# Editing a minibinder against mouse Son of sevenless homolog 1

A phenylalanine flanked by a leucine, a threonine and a second phenylalanine marks the middle of this site on the N-terminal Ras-GEF domain of mouse Son of sevenless homolog 1. An 82-residue minibinder faces it with helices 1 and 4. All structures and effects here are computed predictions, plausible but untested by experiment.

Target: GIPIIKAGTVLKLIERLTYHMYADPNFVRTFLTTYRSFCRPQELLSLLIERFEIPEPEPTEADRIAIENGDQPLSAELKRFRKEYIQPVQLRVLNVCRHWVEHHFYDFERDADLLQRMEEFIGTVRGKAMKKWVESITKIIQRKK

Starting binder: EKYILYLYLMQAPVKVLEKGNFTAEGLRKEIEEGREKFKNADEETRKTVDEIVKIYYESIKDFEKNGLTFEEFAKNVFRRLQ

Modelled complex:
Amino acid sequence: GIPIIKAGTVLKLIERLTYHMYADPNFVRTFLTTYRSFCRPQELLSLLIERFEIPEPEPTEADRIAIENGDQPLSAELKRFRKEYIQPVQLRVLNVCRHWVEHHFYDFERDADLLQRMEEFIGTVRGKAMKKWVESITKIIQRKK
Amino acid sequence: EKYILYLYLMQAPVKVLEKGNFTAEGLRKEIEEGREKFKNADEETRKTVDEIVKIYYESIKDFEKNGLTFEEFAKNVFRRLQ
């Protein structure tokens, strides 16, 4: 069986893995080579999906007023949060997924449900900034099949 | 925290694995190079790194005795870390 580690500890490693302030490719490579010592592949995918689905902050007063007036502008606060936190984290998650399918595809060969879940997750990803990442991951999966 | 430092230090065994010759000699060499990267860190971090490196050396001894795969070695290190 997989050695027991606290769920909170794995989440902190995932946060470090997908940190919004900077990319760390050596850490990503090392994590994906070693994680099976403390985490199951199905568990890792679930945590990556959870990290990707970042809740947006509550609307500001300005956002609420604009909505009441029939407008739908993003406030400077919401725009900054999306640009500076949400989007970078989401891109980091997709980068981890890409590295996983590209260099560790044997996890998906050993578990067809894991592959299906990965394909389903990637198929749900929307956004202009995500498009090239989604296309790259999809191409890699098709090649590895 | 120590699990983050553990993973940074695991870069050394991963490097040895990727070279295609997973040996105790290679592991010791790369682990020492990994420790050296923290020489300018604060005292608490250096102390934690030294404790983790000691765990790696204990696991390398087990590797020498038993001929562990990378996966078994990594699990051995993690078990001792906890």

Each trial edits the baseline, meaning the best design so far.

## Trial 1: L7->M/V14->I

On binder helix 1, L7 touches target L13, F27 and F31, while V14 touches target T30 and T33. The edited binder is predicted to underperform the baseline, so both edits are dropped. M7 trades target L13 for T30 and F38, and I14 adds target T34. Neither edit can be blamed individually.

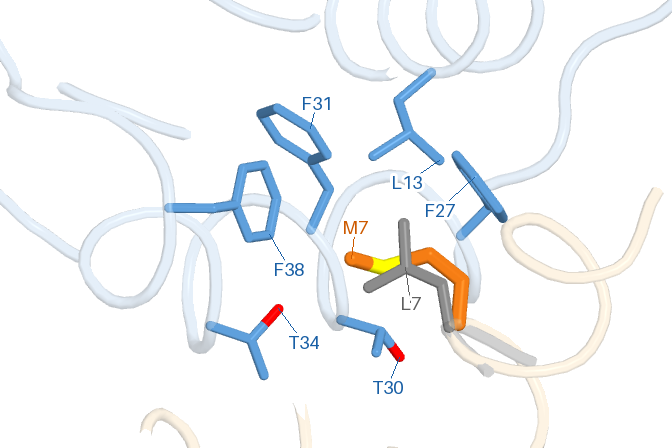
L7->M, old side chain gray and new orange, with target residues including L13, F27, F31 and F38 in blue. Here and below, any dashes link polar atoms that lie close in one sampled model; the discussion ignores those that don't recur across predictions.

## Trial 2: K75->F

Binder K75, on helix 4, rests against target S37. With phenylalanine there, the binder is expected to grip more tightly, and the edit is kept. F75 reaches target P3 while retaining S37, now with a backbone hydrogen bond too. A nonpolar side chain probably suits the proline's neighborhood better than a charged one.

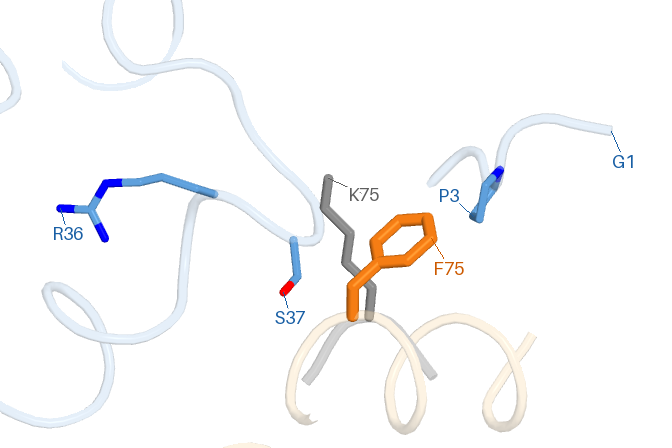
K75->F with target G1, P3, R36 and S37.

## Trial 3: I4->M/F78->A

Binder I4 grazes target L13 and F27, while F78 on helix 4 nestles among target P3, I5, S37 and F38. In this model, the pair leaves the binder far worse at binding and is discarded. No reliable bound arrangement emerges. Losing the large ring likely empties a hydrophobic pocket, although M4 may contribute.

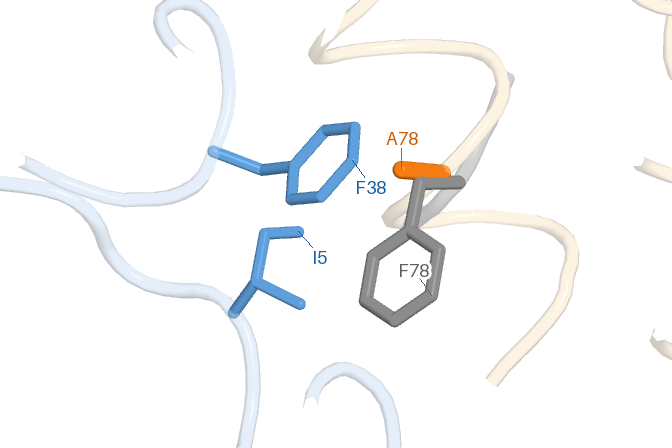
F78->A with target I5 and F38, the old binder overlaid on the new pose.

## Trial 4: Y8->D

Binder Y8, on helix 1, hydrogen-bonds to target R16 and D24 and lies against R16 and F27. The aspartate variant underperforms in the prediction and is dropped. D8 forms a salt bridge with target R16 but loses D24 and F27, suggesting that a charge pair cannot replace nonpolar cover over F27.

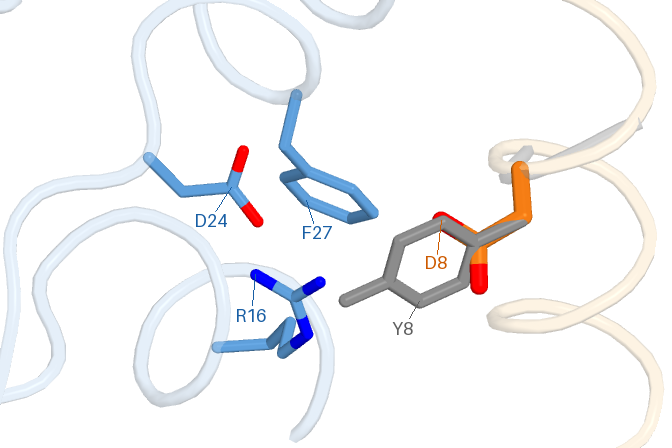
Y8->D with target R16, D24 and F27.

## Trial 5: L7->M

Binder L7 now contacts target L13, F27 and F38. Once it becomes methionine, the predicted grip is slightly tighter, and the edit joins the baseline. M7 touches target F27, T30, F31 and F38, perhaps because its flexible chain fits between the rings. This casts suspicion on V14->I in trial 1, though the background differed.

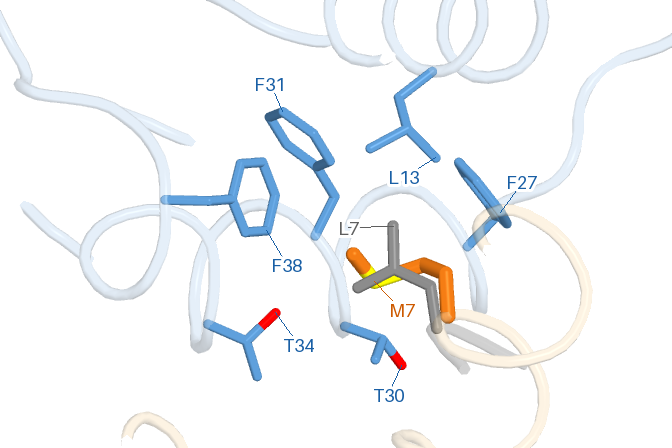
L7->M with target L13, F27, T30, F31, T34 and F38.

## Trial 6: E44->K

Binder E44, on helix 3, has no lasting target contact. Reversing its charge appears to leave modelled binding no better or worse, so the baseline stands. K44 also stays clear of the target, which probably explains the indifference.

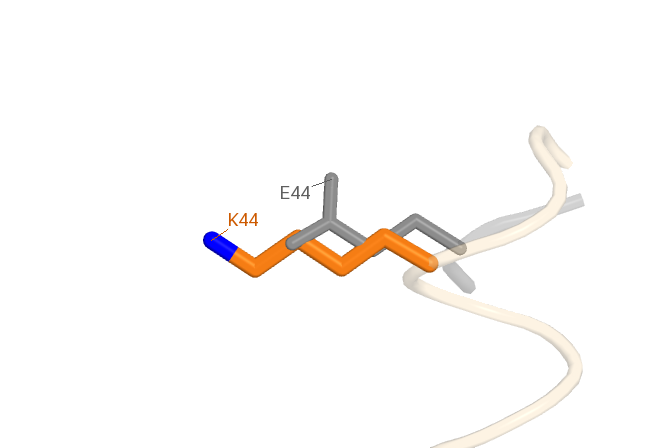
E44->K, with no target residue near enough to draw.

## Trial 7: R35->K

Binder R35 sits on helix 2, off the interface. The lysine variant is predicted to perform like the baseline and is not kept. K35 preserves the positive charge and likewise finds no partner on the target.

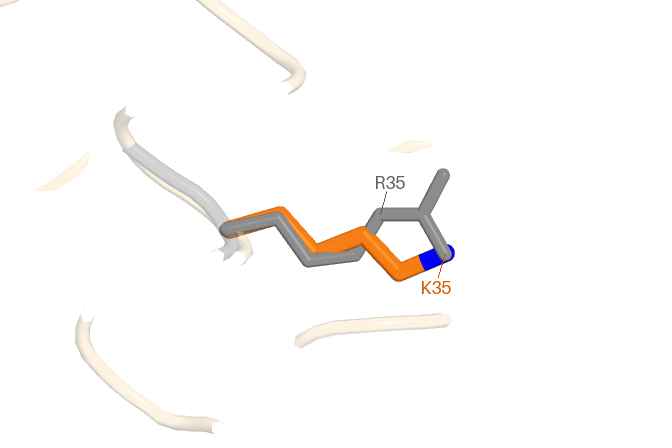
R35->K, with no target residue near enough to draw.

## Trial 8: R35->K/A74->V

The helix 2 edit returns with one at binder A74, which grazes target S37 from helix 4. Together they give about the same predicted grip, and neither is kept. V74 meets target T34 while K35 remains uninvolved, so a little extra packing here seems to buy nothing.

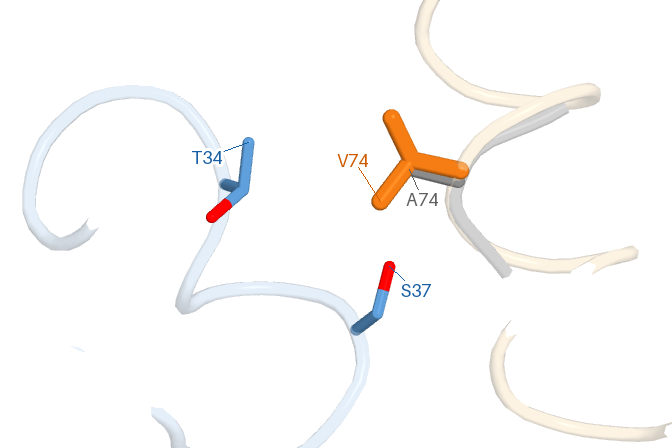
A74->V with target T34 and S37.

## Trial 9: F75->V

In the baseline, binder F75 leans on target P3. Valine appears to leave modelled binding unchanged, so F75 stays. V75 touches target P3 and S37, suggesting that the gain over lysine comes from nonpolar character and needs no aromatic ring.

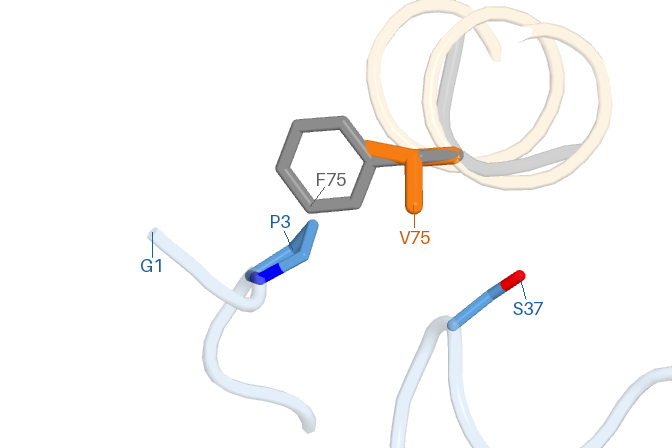
F75->V with target G1, P3 and S37.

## Trial 10: A74->T

Binder A74 only brushes target S37. The binder bearing threonine is predicted to underperform slightly, and alanine stays. T74 makes the same marginal contact, so the contacts offer no clear explanation.

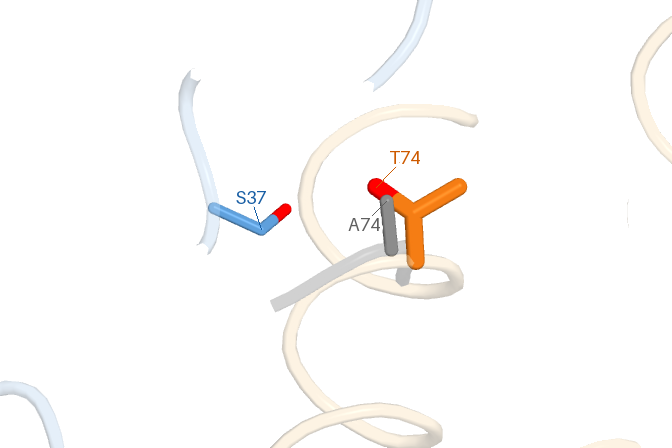
A74->T with target S37.

## Trial 11: M10->N

Binder M10, on helix 1, lies across target T30 and T34. With asparagine, the binder is expected to hold about as tightly, and the baseline stands. N10 touches and hydrogen-bonds to target T34. Threonine offers both a methyl and a hydroxyl, so a polar bond may offset lost packing.

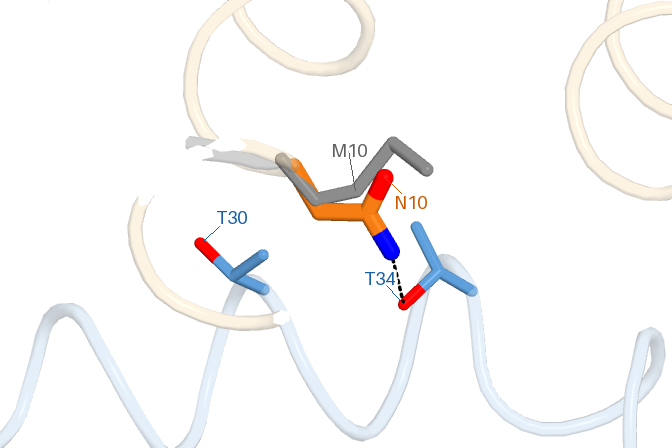
M10->N with target T30 and T34.

## Trial 12: V14->T

Binder V14 sits against target T30 and T33. In this model, threonine leaves the binder worse at binding and is rejected. T14 keeps only target T33. The two side chains are similar in shape, so the likely cost is putting a hydroxyl where a methyl was packing.

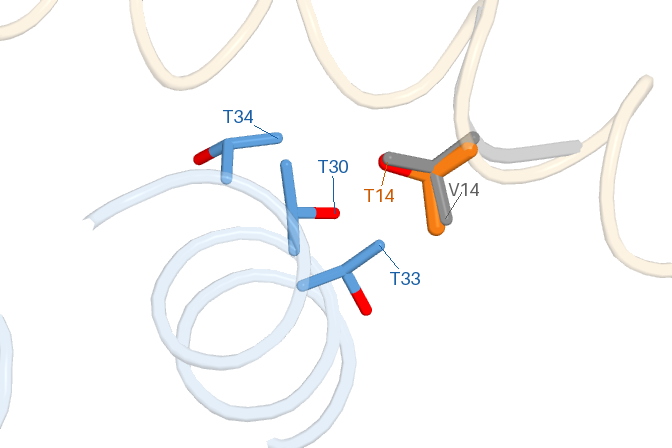
V14->T with target T30, T33 and T34.

## Trial 13: E1->D/Y56->L

Binder E1, at the chain's tip, grazes target K12, while Y56 on helix 3 makes no stable target contact. The double variant is predicted to outperform the baseline and replaces it. Neither new residue gains a contact, though binder I4 now meets target R16 and binder F75 regains its backbone bond to target S37. An indirect shift in helix packing is possible, but the cause is unclear and neither edit earns sole credit.

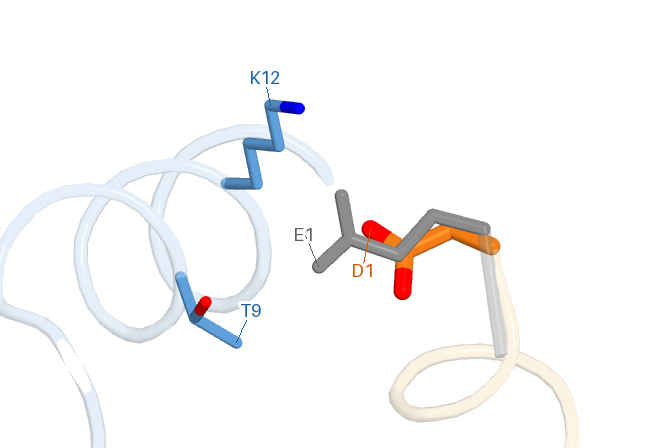
E1->D with target T9 and K12.

## Trial 14: P13->V

Binder P13 lies in helix 1 without engaging the target. After the swap to valine, the computed grip is about the same, so proline stays. V13 also lacks a steady contact. Proline often strains a helix, but removing this one brings no evident benefit.

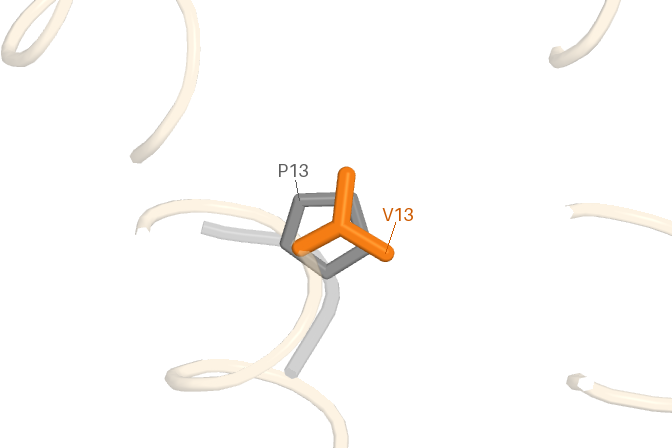
P13->V, with no target residue near enough to draw.

## Trial 15: Y3->L

Binder Y3, early in helix 1, touches target I5 and T9. Leucine appears to make predicted binding neither better nor worse and is not adopted. L3 contacts target T9 and L13, plausibly exchanging one hydrophobic contact for an equivalent one.

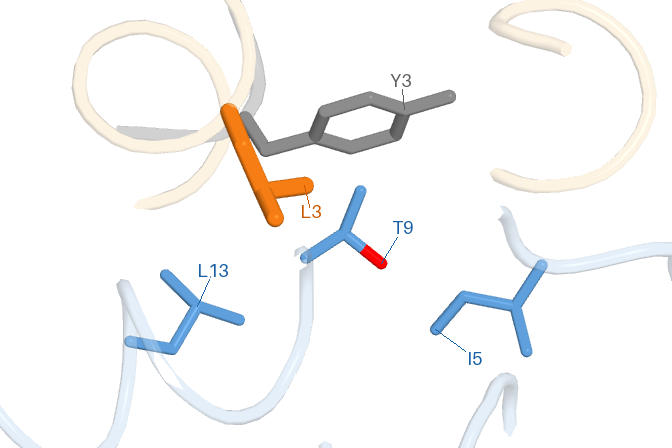
Y3->L with target I5, T9 and L13.

## Trial 16: Y8->I/F78->W

Binder Y8 hydrogen-bonds to target R16 and D24 and covers F27, while binder F78 contacts target I5, S37 and F38. The pair performs like the baseline in the model and is not kept. I8 retains only target F27, and W78 adds target P3 to the old ring's contacts. Preserving hydrophobic bulk may suffice at both positions, although opposing effects could be cancelling.

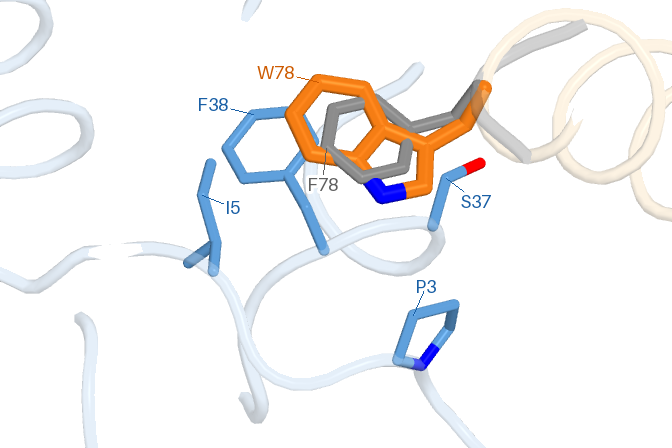
F78->W with target P3, I5, S37 and F38.

## Trial 17: Y8->L/A74->T

Binder Y8 again starts against target R16, D24 and F27, and binder A74 beside target S37. With both edits, the expected grip is about equal, and the baseline stands. L8 keeps target F27, and T74 now hydrogen-bonds to target S37. This again suggests that the tyrosine's packing matters more than its hydrogen bonds.

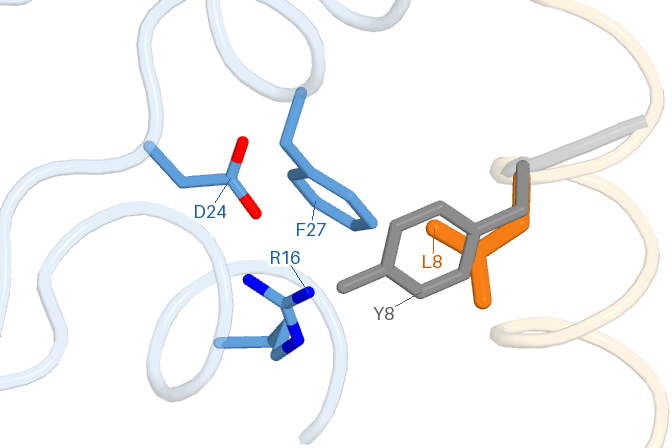
Y8->L with target R16, D24 and F27.

## Trial 18: E18->Y

Binder E18, late in helix 1, forms a salt bridge with target R29. In this model, tyrosine leaves binding no better or worse, so glutamate stays. Y18 lies along target R29 and hydrogen-bonds to T33, which may compensate for the lost charge pair.

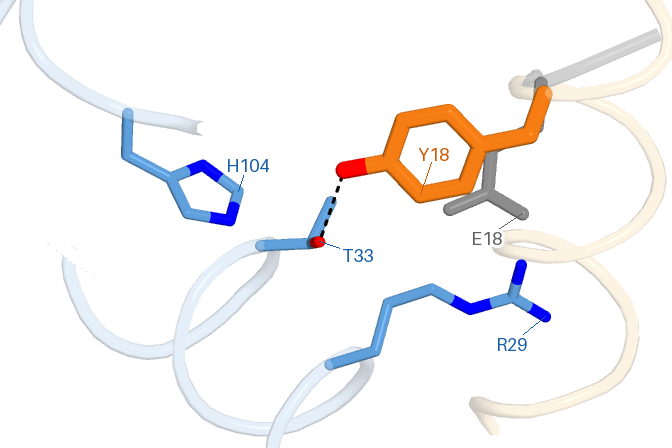
E18->Y with target R29, T33 and H104.

## Trial 19: S59->A/F75->I

Binder S59 on helix 3 is off the interface, while F75 has a backbone hydrogen bond to target S37. The edited binder is predicted to match the baseline and is not adopted. A59 stays out of contact and I75 rests on target S37, consistent with position 75 accepting various nonpolar residues.

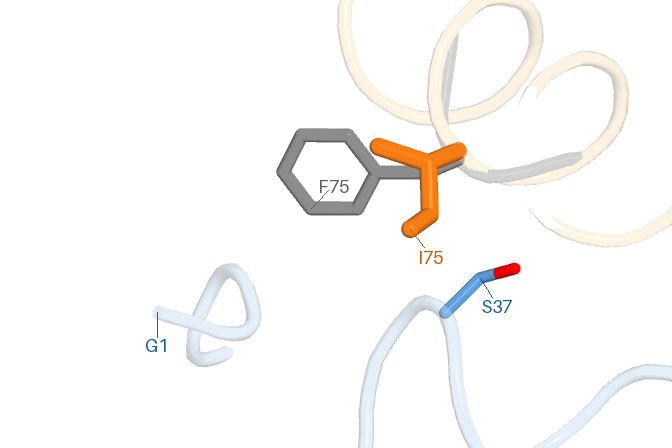
F75->I with target G1 and S37.

## The design with E1->D/L7->M/Y56->L/K75->F

The best design is the one from trial 13. It is predicted to bind far better than the start, with a confidently modelled interface.

Final binder: DKYILYMYLMQAPVKVLEKGNFTAEGLRKEIEEGREKFKNADEETRKTVDEIVKILYESIKDFEKNGLTFEEFAFNVFRRLQ

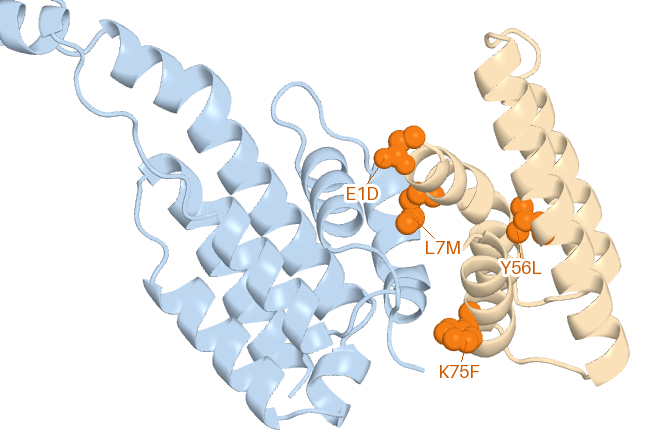
The final complex, with the target pale blue, the binder pale orange and side chains that differ from the start as orange spheres.

## What this target wants

The predictions favor hydrophobic cover over target F27, F31 and F38 and the nearby P3 and I5. On binder helix 1, methionine has a slight edge over leucine at 7, and position 8 needs to cover target F27, as tyrosine does and as isoleucine and leucine do in paired edits. On helix 4, they favor a large aromatic at 78 and a nonpolar residue at 75.

Along the target's threonines, valine does best at binder position 14, with the unedited F70 packing nearby. Binder positions 3, 10 and 18 tolerate substitutes that make replacement contacts. Binder D1 and L56 are favored as a pair for unclear reasons, while other edits off the interface change little.

The predictions argue against aspartate at binder position 8, threonine and possibly isoleucine at 14, lysine at 75 and, most strongly, alanine at 78 combined with methionine at 4.